Mutating a minibinder against a bacterial toxin 44 domain

The surface covered by this binder had two parts: the target's N-terminal tail with the helix that follows it, and a short helical stretch, flanked by loops, from further along the chain. The target was a bacterial toxin 44 domain-containing protein from Bacteroidota, and the sequence used may represent just one domain of it.

Target sequence: MSFITAEGARKAQLDATDRALVANALLAGAENIVKYNTGVCHDVVAYTLYMRGARISATELVQSTGQKWLDKFDYFRGEKWDGYSIIPKGKAVGFYRLVDKTFFHSAITTGNINEVRSVNGFKLGSGWNERVDLSWVLGNRNSDGTFNYDGTKIEVYISSL

The binder, 63 residues long, faced this surface mainly with its second and third helices.

Starting binder: SLIEELQELLEELKNAKKEEKSNLPEYERRKDRIASKFIAIIGGNEESSEEIEKLLDEIREQR

Predicted complex (target, then binder):
Amino acid sequence: MSFITAEGARKAQLDATDRALVANALLAGAENIVKYNTGVCHDVVAYTLYMRGARISATELVQSTGQKWLDKFDYFRGEKWDGYSIIPKGKAVGFYRLVDKTFFHSAITTGNINEVRSVNGFKLGSGWNERVDLSWVLGNRNSDGTFNYDGTKIEVYISSL
Amino acid sequence: SLIEELQELLEELKNAKKEEKSNLPEYERRKDRIASKFIAIIGGNEESSEEIEKLLDEIREQR
Repeated sequence: MSFITAEGARKAQLDATDRALVANALLAGAENIVKYNTGVCHDVVAYTLYMRGARISATELVQSTGQKWLDKFDYFRGEKWDGYSIIPKGKAVGFYRLVDKTFFHSAITTGNINEVRSVNGFKLGSGWNERVDLSWVLGNRNSDGTFNYDGTKIEVYISSL
Repeated sequence: SLIEELQELLEELKNAKKEEKSNLPEYERRKDRIASKFIAIIGGNEESSEEIEKLLDEIREQR
């Protein structure tokens, strides 16, 4: 199933300035991602990144699913979040599970402290309009740089995308 | 029709893949052009059906 909708495709064809306006509306919650992309967490983050001008190609927007997104987040892993610093607006955040070495979820920052938006993320955000504060959900960072989440240890990365 | 356009794109993508091993840069350029056509086709049509979704899934799974 293609995850980009007709409206999502029309907005993706706009010039960079107008795409960025759509991205800002998505981050602000004035638009819901399901209008543009009906995919899972990585798909909707990738669409929003594409609209804000990050390094997502048209081929990737159309064809990347599952393992390709995991590989892309691993390649562009970025810096590990210290648990304190405010993450800049519009950054993709990857959630890395240590036990199986997988980016099991991703989200994108709204610019409201460390609030993120995503879909299909359980307590990290089940739908785009759910406001999720990373510090509230994850609590204090462990001394080894991990967080306790859902019975396992995870790391949080600020993607370089 | 939308189904016919998507079928043509899928065939173009399969043909482009034939050059993957012998000319990777050309294969990548053809994939980008095909993806742009896909986006334009989807943007020009809001209809959906099970056959359209199957074709979209097949295009998504091409490498």

Nothing was tested at the bench, so all the structures and effects on binding described here are computed predictions. Each mutant was made from the best design so far, the incumbent, and compared with it.

The first mutant carried Ile42Asp, in the binder's second helix, where isoleucine rested against the target's Ala9. It was predicted to bind worse, and the starting design stayed. The model could not place the mutant on the target with confidence. A likely reason is that aspartate pays heavily for leaving water, and an alanine methyl group offers its charge nothing in return.

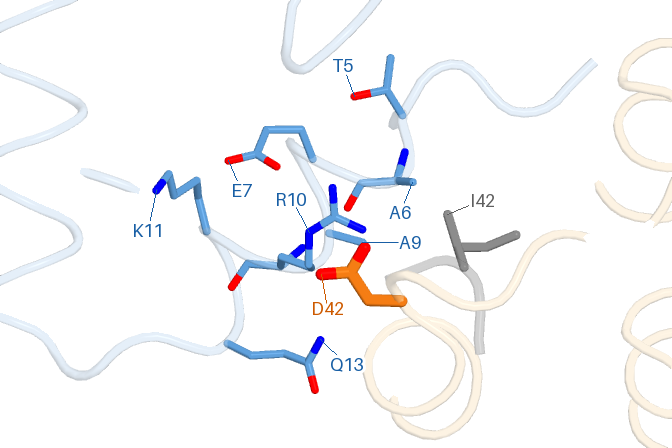
Ile42Asp laid onto the earlier design's pose, with the old side chain in gray, the new one in orange and target residues, including Ala6, Ala9 and Arg10, in blue. Here and below, any dashes link polar atoms that lie close in one sampled model; only those that persist from model to model count as bonds in the text.

Next came Asp32His with Asp57Asn. Binder Asp32, in the second helix, made a hydrogen bond to target Thr59, while Asp57, in the third, lay against target Met1. The pair came out behind in the prediction and was dropped. No reliable binding arrangement emerged, and with two carboxylates removed together, neither mutation could be singled out.

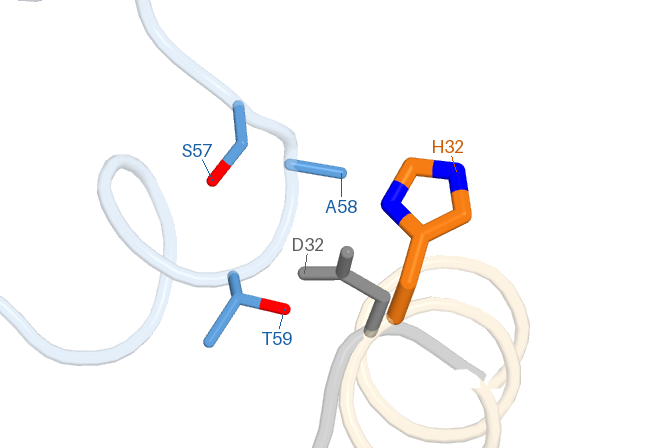
Asp32His beside target Ser57, Ala58 and Thr59.

Asp32Ser then changed the partner of target Thr59 on its own. By the model, this mutant was less likely to bind, and it was set aside. Its position on the target was uncertain. Serine can form hydrogen bonds, but it is shorter than aspartate and uncharged, so it may have been a poor substitute as an acceptor.

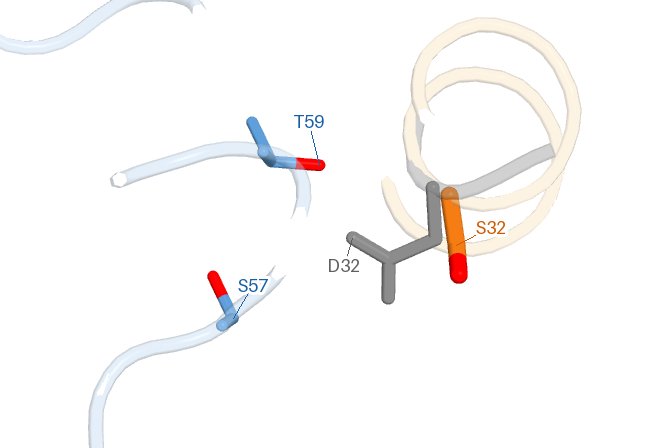
Asp32Ser laid onto the earlier design's pose, near target Ser57 and Thr59.

In the third helix, Ile59Asn replaced a binder residue that had a backbone hydrogen bond with target Gln63. The mutation was expected to reduce affinity and was not kept. There was no dependable complex to inspect. Since a backbone bond does not require isoleucine, the cause may have been indirect: asparagine is less at home in a helix and offers less hydrophobic support to the fold.

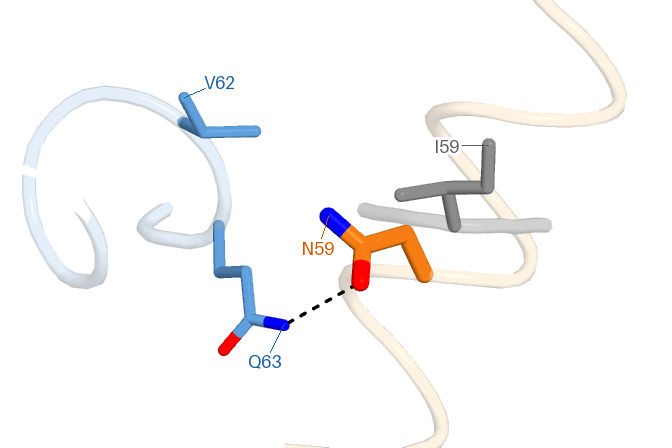
Ile59Asn with target Val62 and Gln63.

Asp32Asn was paired with Glu46Ile. Binder Asp32 bonded to target Thr59, and Glu46, in the loop after the second helix, touched target Ala6 and formed a salt bridge with Arg10. The modelled interface deteriorated, leaving the incumbent in place. The new contacts could not be read with confidence, but isoleucine cannot form a salt bridge, and asparagine is a weaker hydrogen bond acceptor than aspartate. Either loss could have mattered.

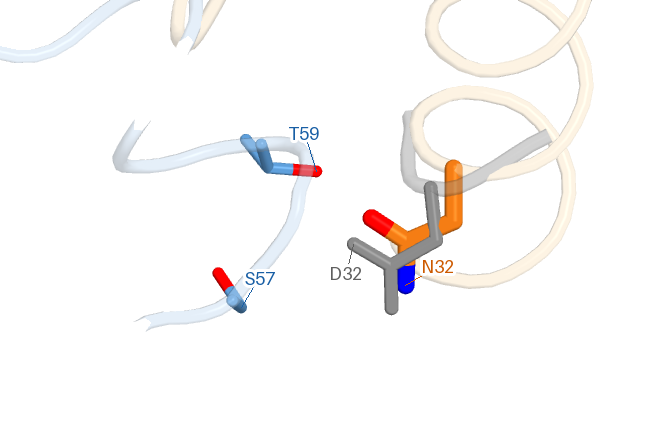
Asp32Asn overlaid on the earlier design's pose, with target Ser57 and Thr59.

Leu56Lys altered a third-helix leucine that only grazed target Ser2. This mutant was predicted to bind far better and became the incumbent. The lysine settled against Ser2, and elsewhere binder Asp32 gained a hydrogen bond to the backbone of target Thr59. A flexible side chain with a charged tip plausibly suited the polar surroundings of the tail better than leucine, although these modest changes hardly account for the size of the gain.

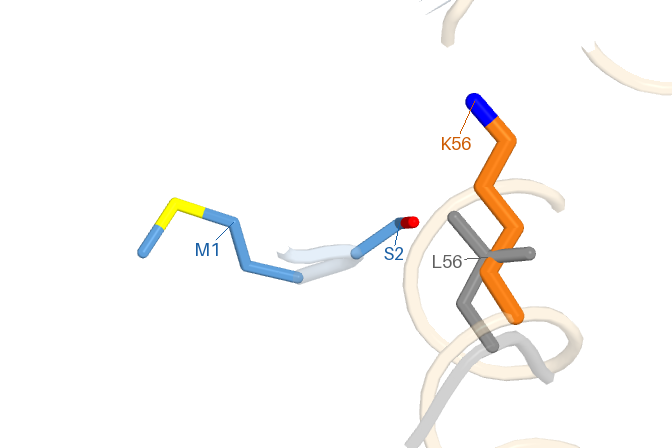
Leu56Lys next to target Met1 and Ser2.

One position along, Asp57Trp replaced an aspartate that now both leaned on target Met1 and bonded to its backbone. Predicted binding was essentially unchanged, so the aspartate stayed. Tryptophan lost the hydrogen bond and made only glancing contact with Met1, which suggests that this attachment to the very end of the target chain contributed little.

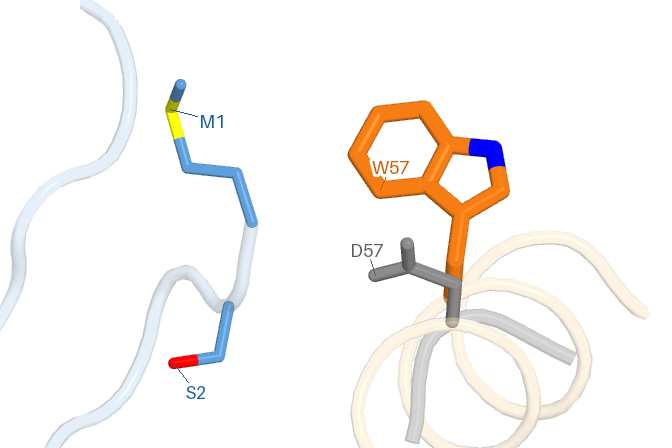
Asp57Trp with target Met1 and Ser2.

Asp32Thr returned to the second helix, where the aspartate by now held target Thr59 through hydrogen bonds involving both side chains and backbone. The mutant came out far behind in the prediction and was discarded. Threonine scarcely reached Thr59, and binder Glu53 also lost a bond to the backbone of target Ser2. As with serine, a short neutral hydroxyl apparently could not reproduce the reach and bonding of a carboxylate.

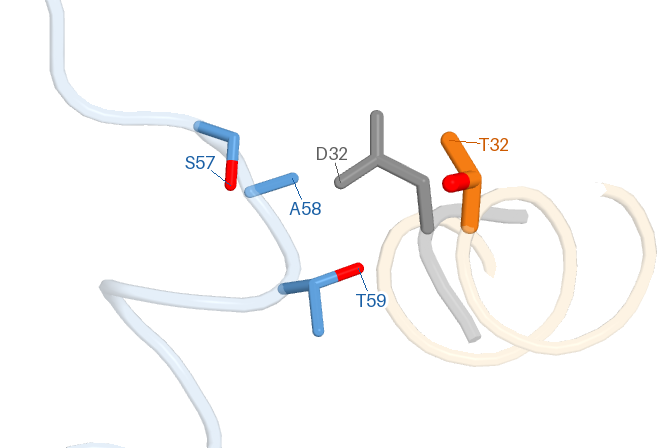
Asp32Thr alongside target Ser57, Ala58 and Thr59.

Arg63Ile changed the binder's C-terminal residue, whose positive charge sat near that of target Lys68. The modelled interface improved, and the mutation joined Leu56Lys in the incumbent. Isoleucine nestled against target Val62, although binder Lys31 lost a backbone hydrogen bond with target Thr59. Trading a repulsion for a hydrophobic contact probably outweighed that loss.

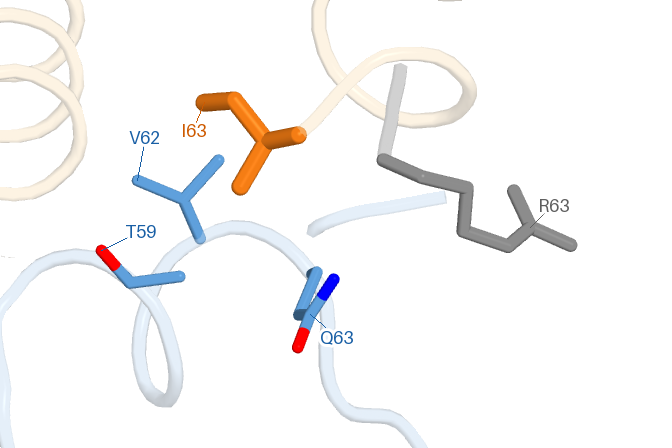
Arg63Ile near target Thr59, Val62 and Gln63, with the old binder laid onto the new pose.

The next mutant combined Gly43Ala and Glu46Tyr. Gly43, late in the binder's second helix, had a backbone hydrogen bond with target Arg10, while Glu46 paired with that arginine's charge and touched Ala6. Together the mutations were expected to reduce affinity, and neither was kept. Alanine preserved the backbone bond and added contact with target Ala9 and Arg10, and binder Lys31 regained its bond to target Thr59. Tyrosine, however, found no lasting partner. The missing salt bridge is a reasonable suspect, though alanine may have carried its own cost.

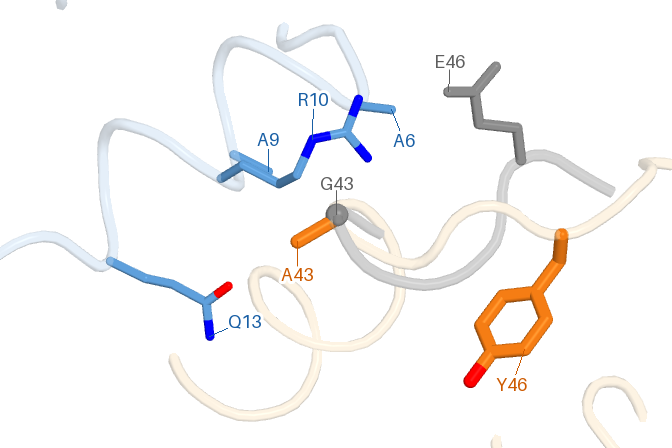
Gly43Ala and Glu46Tyr with target Ala6, Ala9, Arg10 and Gln13.

Ile42Trp and Gly43Trp replaced neighbours that met target Ala9 and Arg10, respectively. The model judged this mutant far less likely to bind, and the incumbent stood. It yielded no trustworthy complex. Two large indole rings probably could not fit where the binder's helix ran close to the target's, but their separate effects were not resolved.

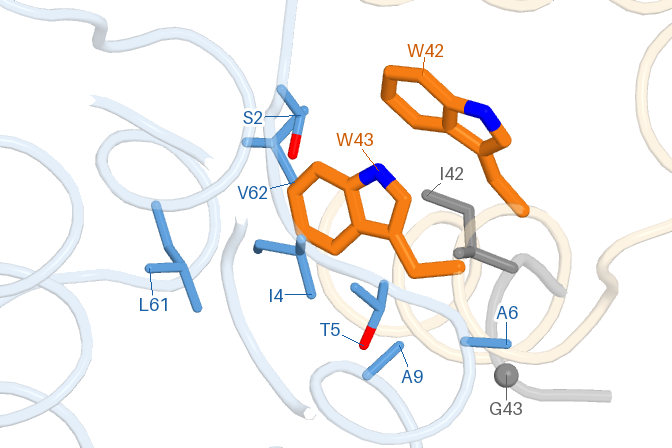
Ile42Trp and Gly43Trp laid onto the earlier design's pose, near target Ile4, Ala6, Ala9, Leu61 and Val62.

Also in the second helix, Ser36Glu came with Phe38Tyr. The serine just brushed target Ala58, and the phenylalanine lay against target Val62. This pair came out ahead in the prediction, and both mutations were carried forward. Glutamate still only skimmed Ala58 and tyrosine kept the ring on Val62, while binder Arg60 gained contact with Val62 and a hydrogen bond to the backbone of target Met1. The binder may have seated itself a little differently, but the local contacts did not show which mutation was responsible.

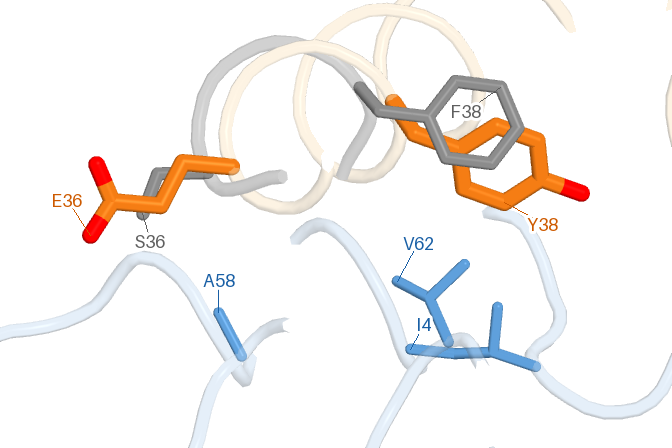
Ser36Glu and Phe38Tyr with target Ile4, Ala58 and Val62.

Ile39Val shortened a second-helix side chain that touched target Ala9, Gln13 and Val62. The modelled interface deteriorated sharply, and isoleucine was retained. Valine still met Ala9 and Gln13 but fell short of Val62. Isoleucine had spanned both parts of the target surface, so removing a single carbon probably left a gap at the centre of the interface.

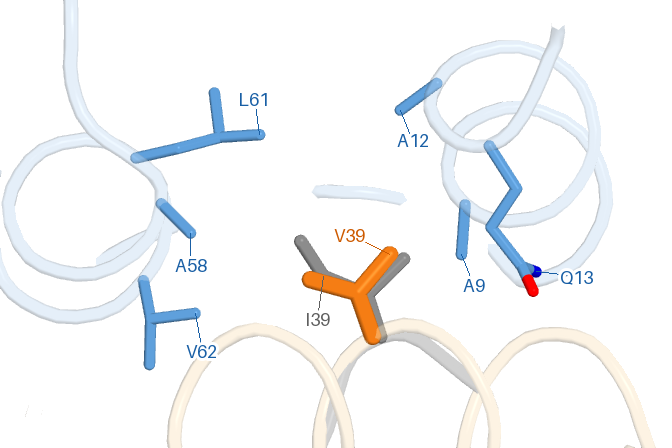
Ile39Val among target Ala9, Ala12, Gln13, Ala58, Leu61 and Val62.

Gly43Arg changed only the glycine whose backbone bonded to target Arg10. The mutant was predicted to bind worse and was not adopted. Arginine kept that bond, lay along target Ala9 and Arg10, and added a hydrogen bond to Gln13. At the target's tail, binder Asp57 let go of Met1 while Glu53 bonded to its backbone instead. The extra local contacts may have been offset by a positive charge near Arg10, or by bulk that shifted the binder. Crowding would also fit the mutants carrying alanine and tryptophan here.

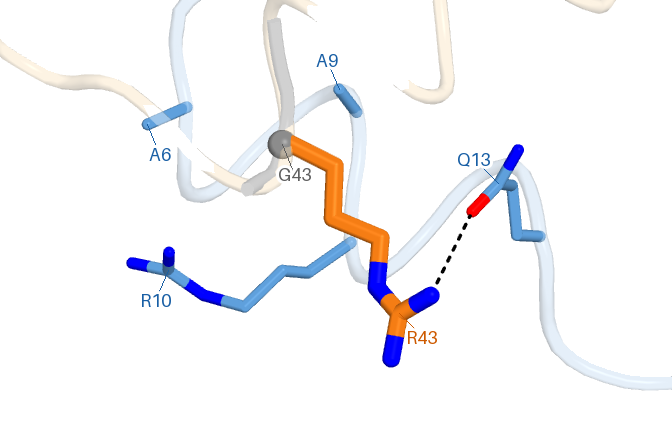
Gly43Arg beside target Ala6, Ala9, Arg10 and Gln13.

Glu26Ala replaced a residue earlier in the second helix that had no consistent contact with the target. The prediction came out about level, and the incumbent was unchanged. Alanine made no stable contact either, so the position seemed to matter little to the interface.

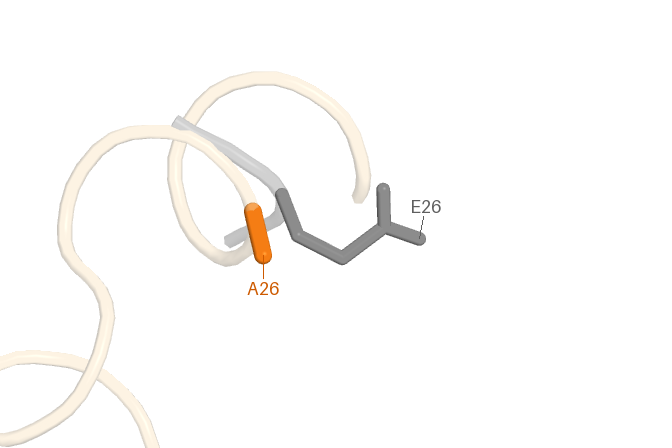
Glu26Ala, with no target residue close enough to be drawn.

Ala35Leu was combined with Lys56Met. In the second helix, binder Ala35 sat against target Ala58, Thr59 and Val62, while in the third, Lys56 now only lightly touched target Ser2. The pair was expected to reduce affinity greatly and was rejected. Leucine kept alanine's partners, methionine rested on Ser2, and binder Ile39 and Ile63 picked up contacts with target Ala58 and Val62, respectively. However, binder Asp32 lost its backbone hydrogen bond with Thr59, and Arg60 came away from Val62. Leucine may have wedged the surfaces out of alignment, but losing the lysine could also have been costly.

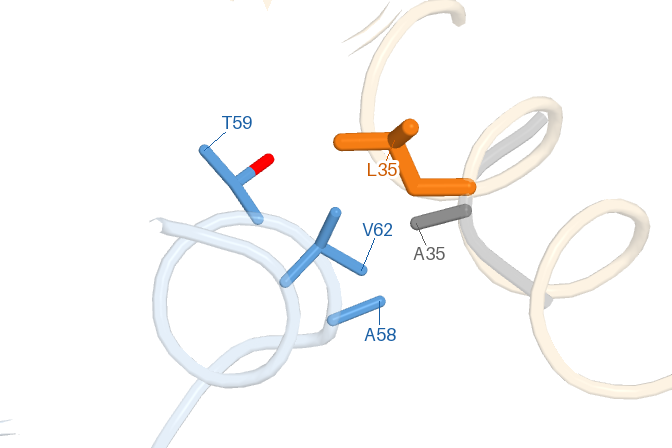
Ala35Leu facing target Ala58, Thr59 and Val62.

The best design overall carried Ser36Glu, Phe38Tyr, Leu56Lys and Arg63Ile. It was predicted to bind far better than the start, and its interface was modelled with confidence.

Final binder: SLIEELQELLEELKNAKKEEKSNLPEYERRKDRIAEKYIAIIGGNEESSEEIEKLKDEIREQI

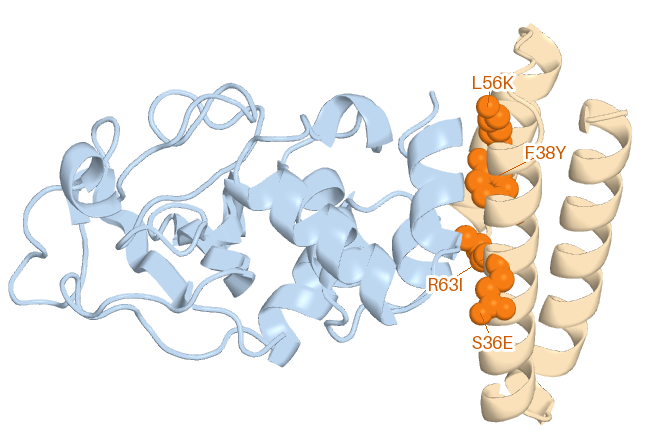
The whole final complex, with the target in pale blue, the binder in pale orange and side chains that differ from the start as orange spheres.

Against this target, the predictions favored a closely fitted second helix. The clearest preferences were for aspartate at binder position 32, hydrogen bonded to target Thr59, and isoleucine at 39, long enough to link target Ala9 and Gln13 with Val62. A moderate hydrophobic side chain at 42 suited target Ala9, and glycine at 43 suited the approach to Arg10. The best design also had a small alanine at 35, an aromatic ring at 38 against Val62, and glutamate at 46 paired with Arg10, although these were varied only in double mutants.

Along the third helix and beyond, the predictions favored lysine over leucine at binder position 56, isoleucine over asparagine at 59, and isoleucine over arginine at 63, where it finally rested on target Thr59 and Gln63. Binder Arg60, never mutated, connected the target's tail with Val62 and Ser64, while positions 26 and 57 tolerated the single mutations tried. By the model, the things to avoid were a neutral residue at 32, a shorter one at 39, a negative charge at 42, added bulk where the helices met, and positive charge beside the target's Arg10 or Lys68.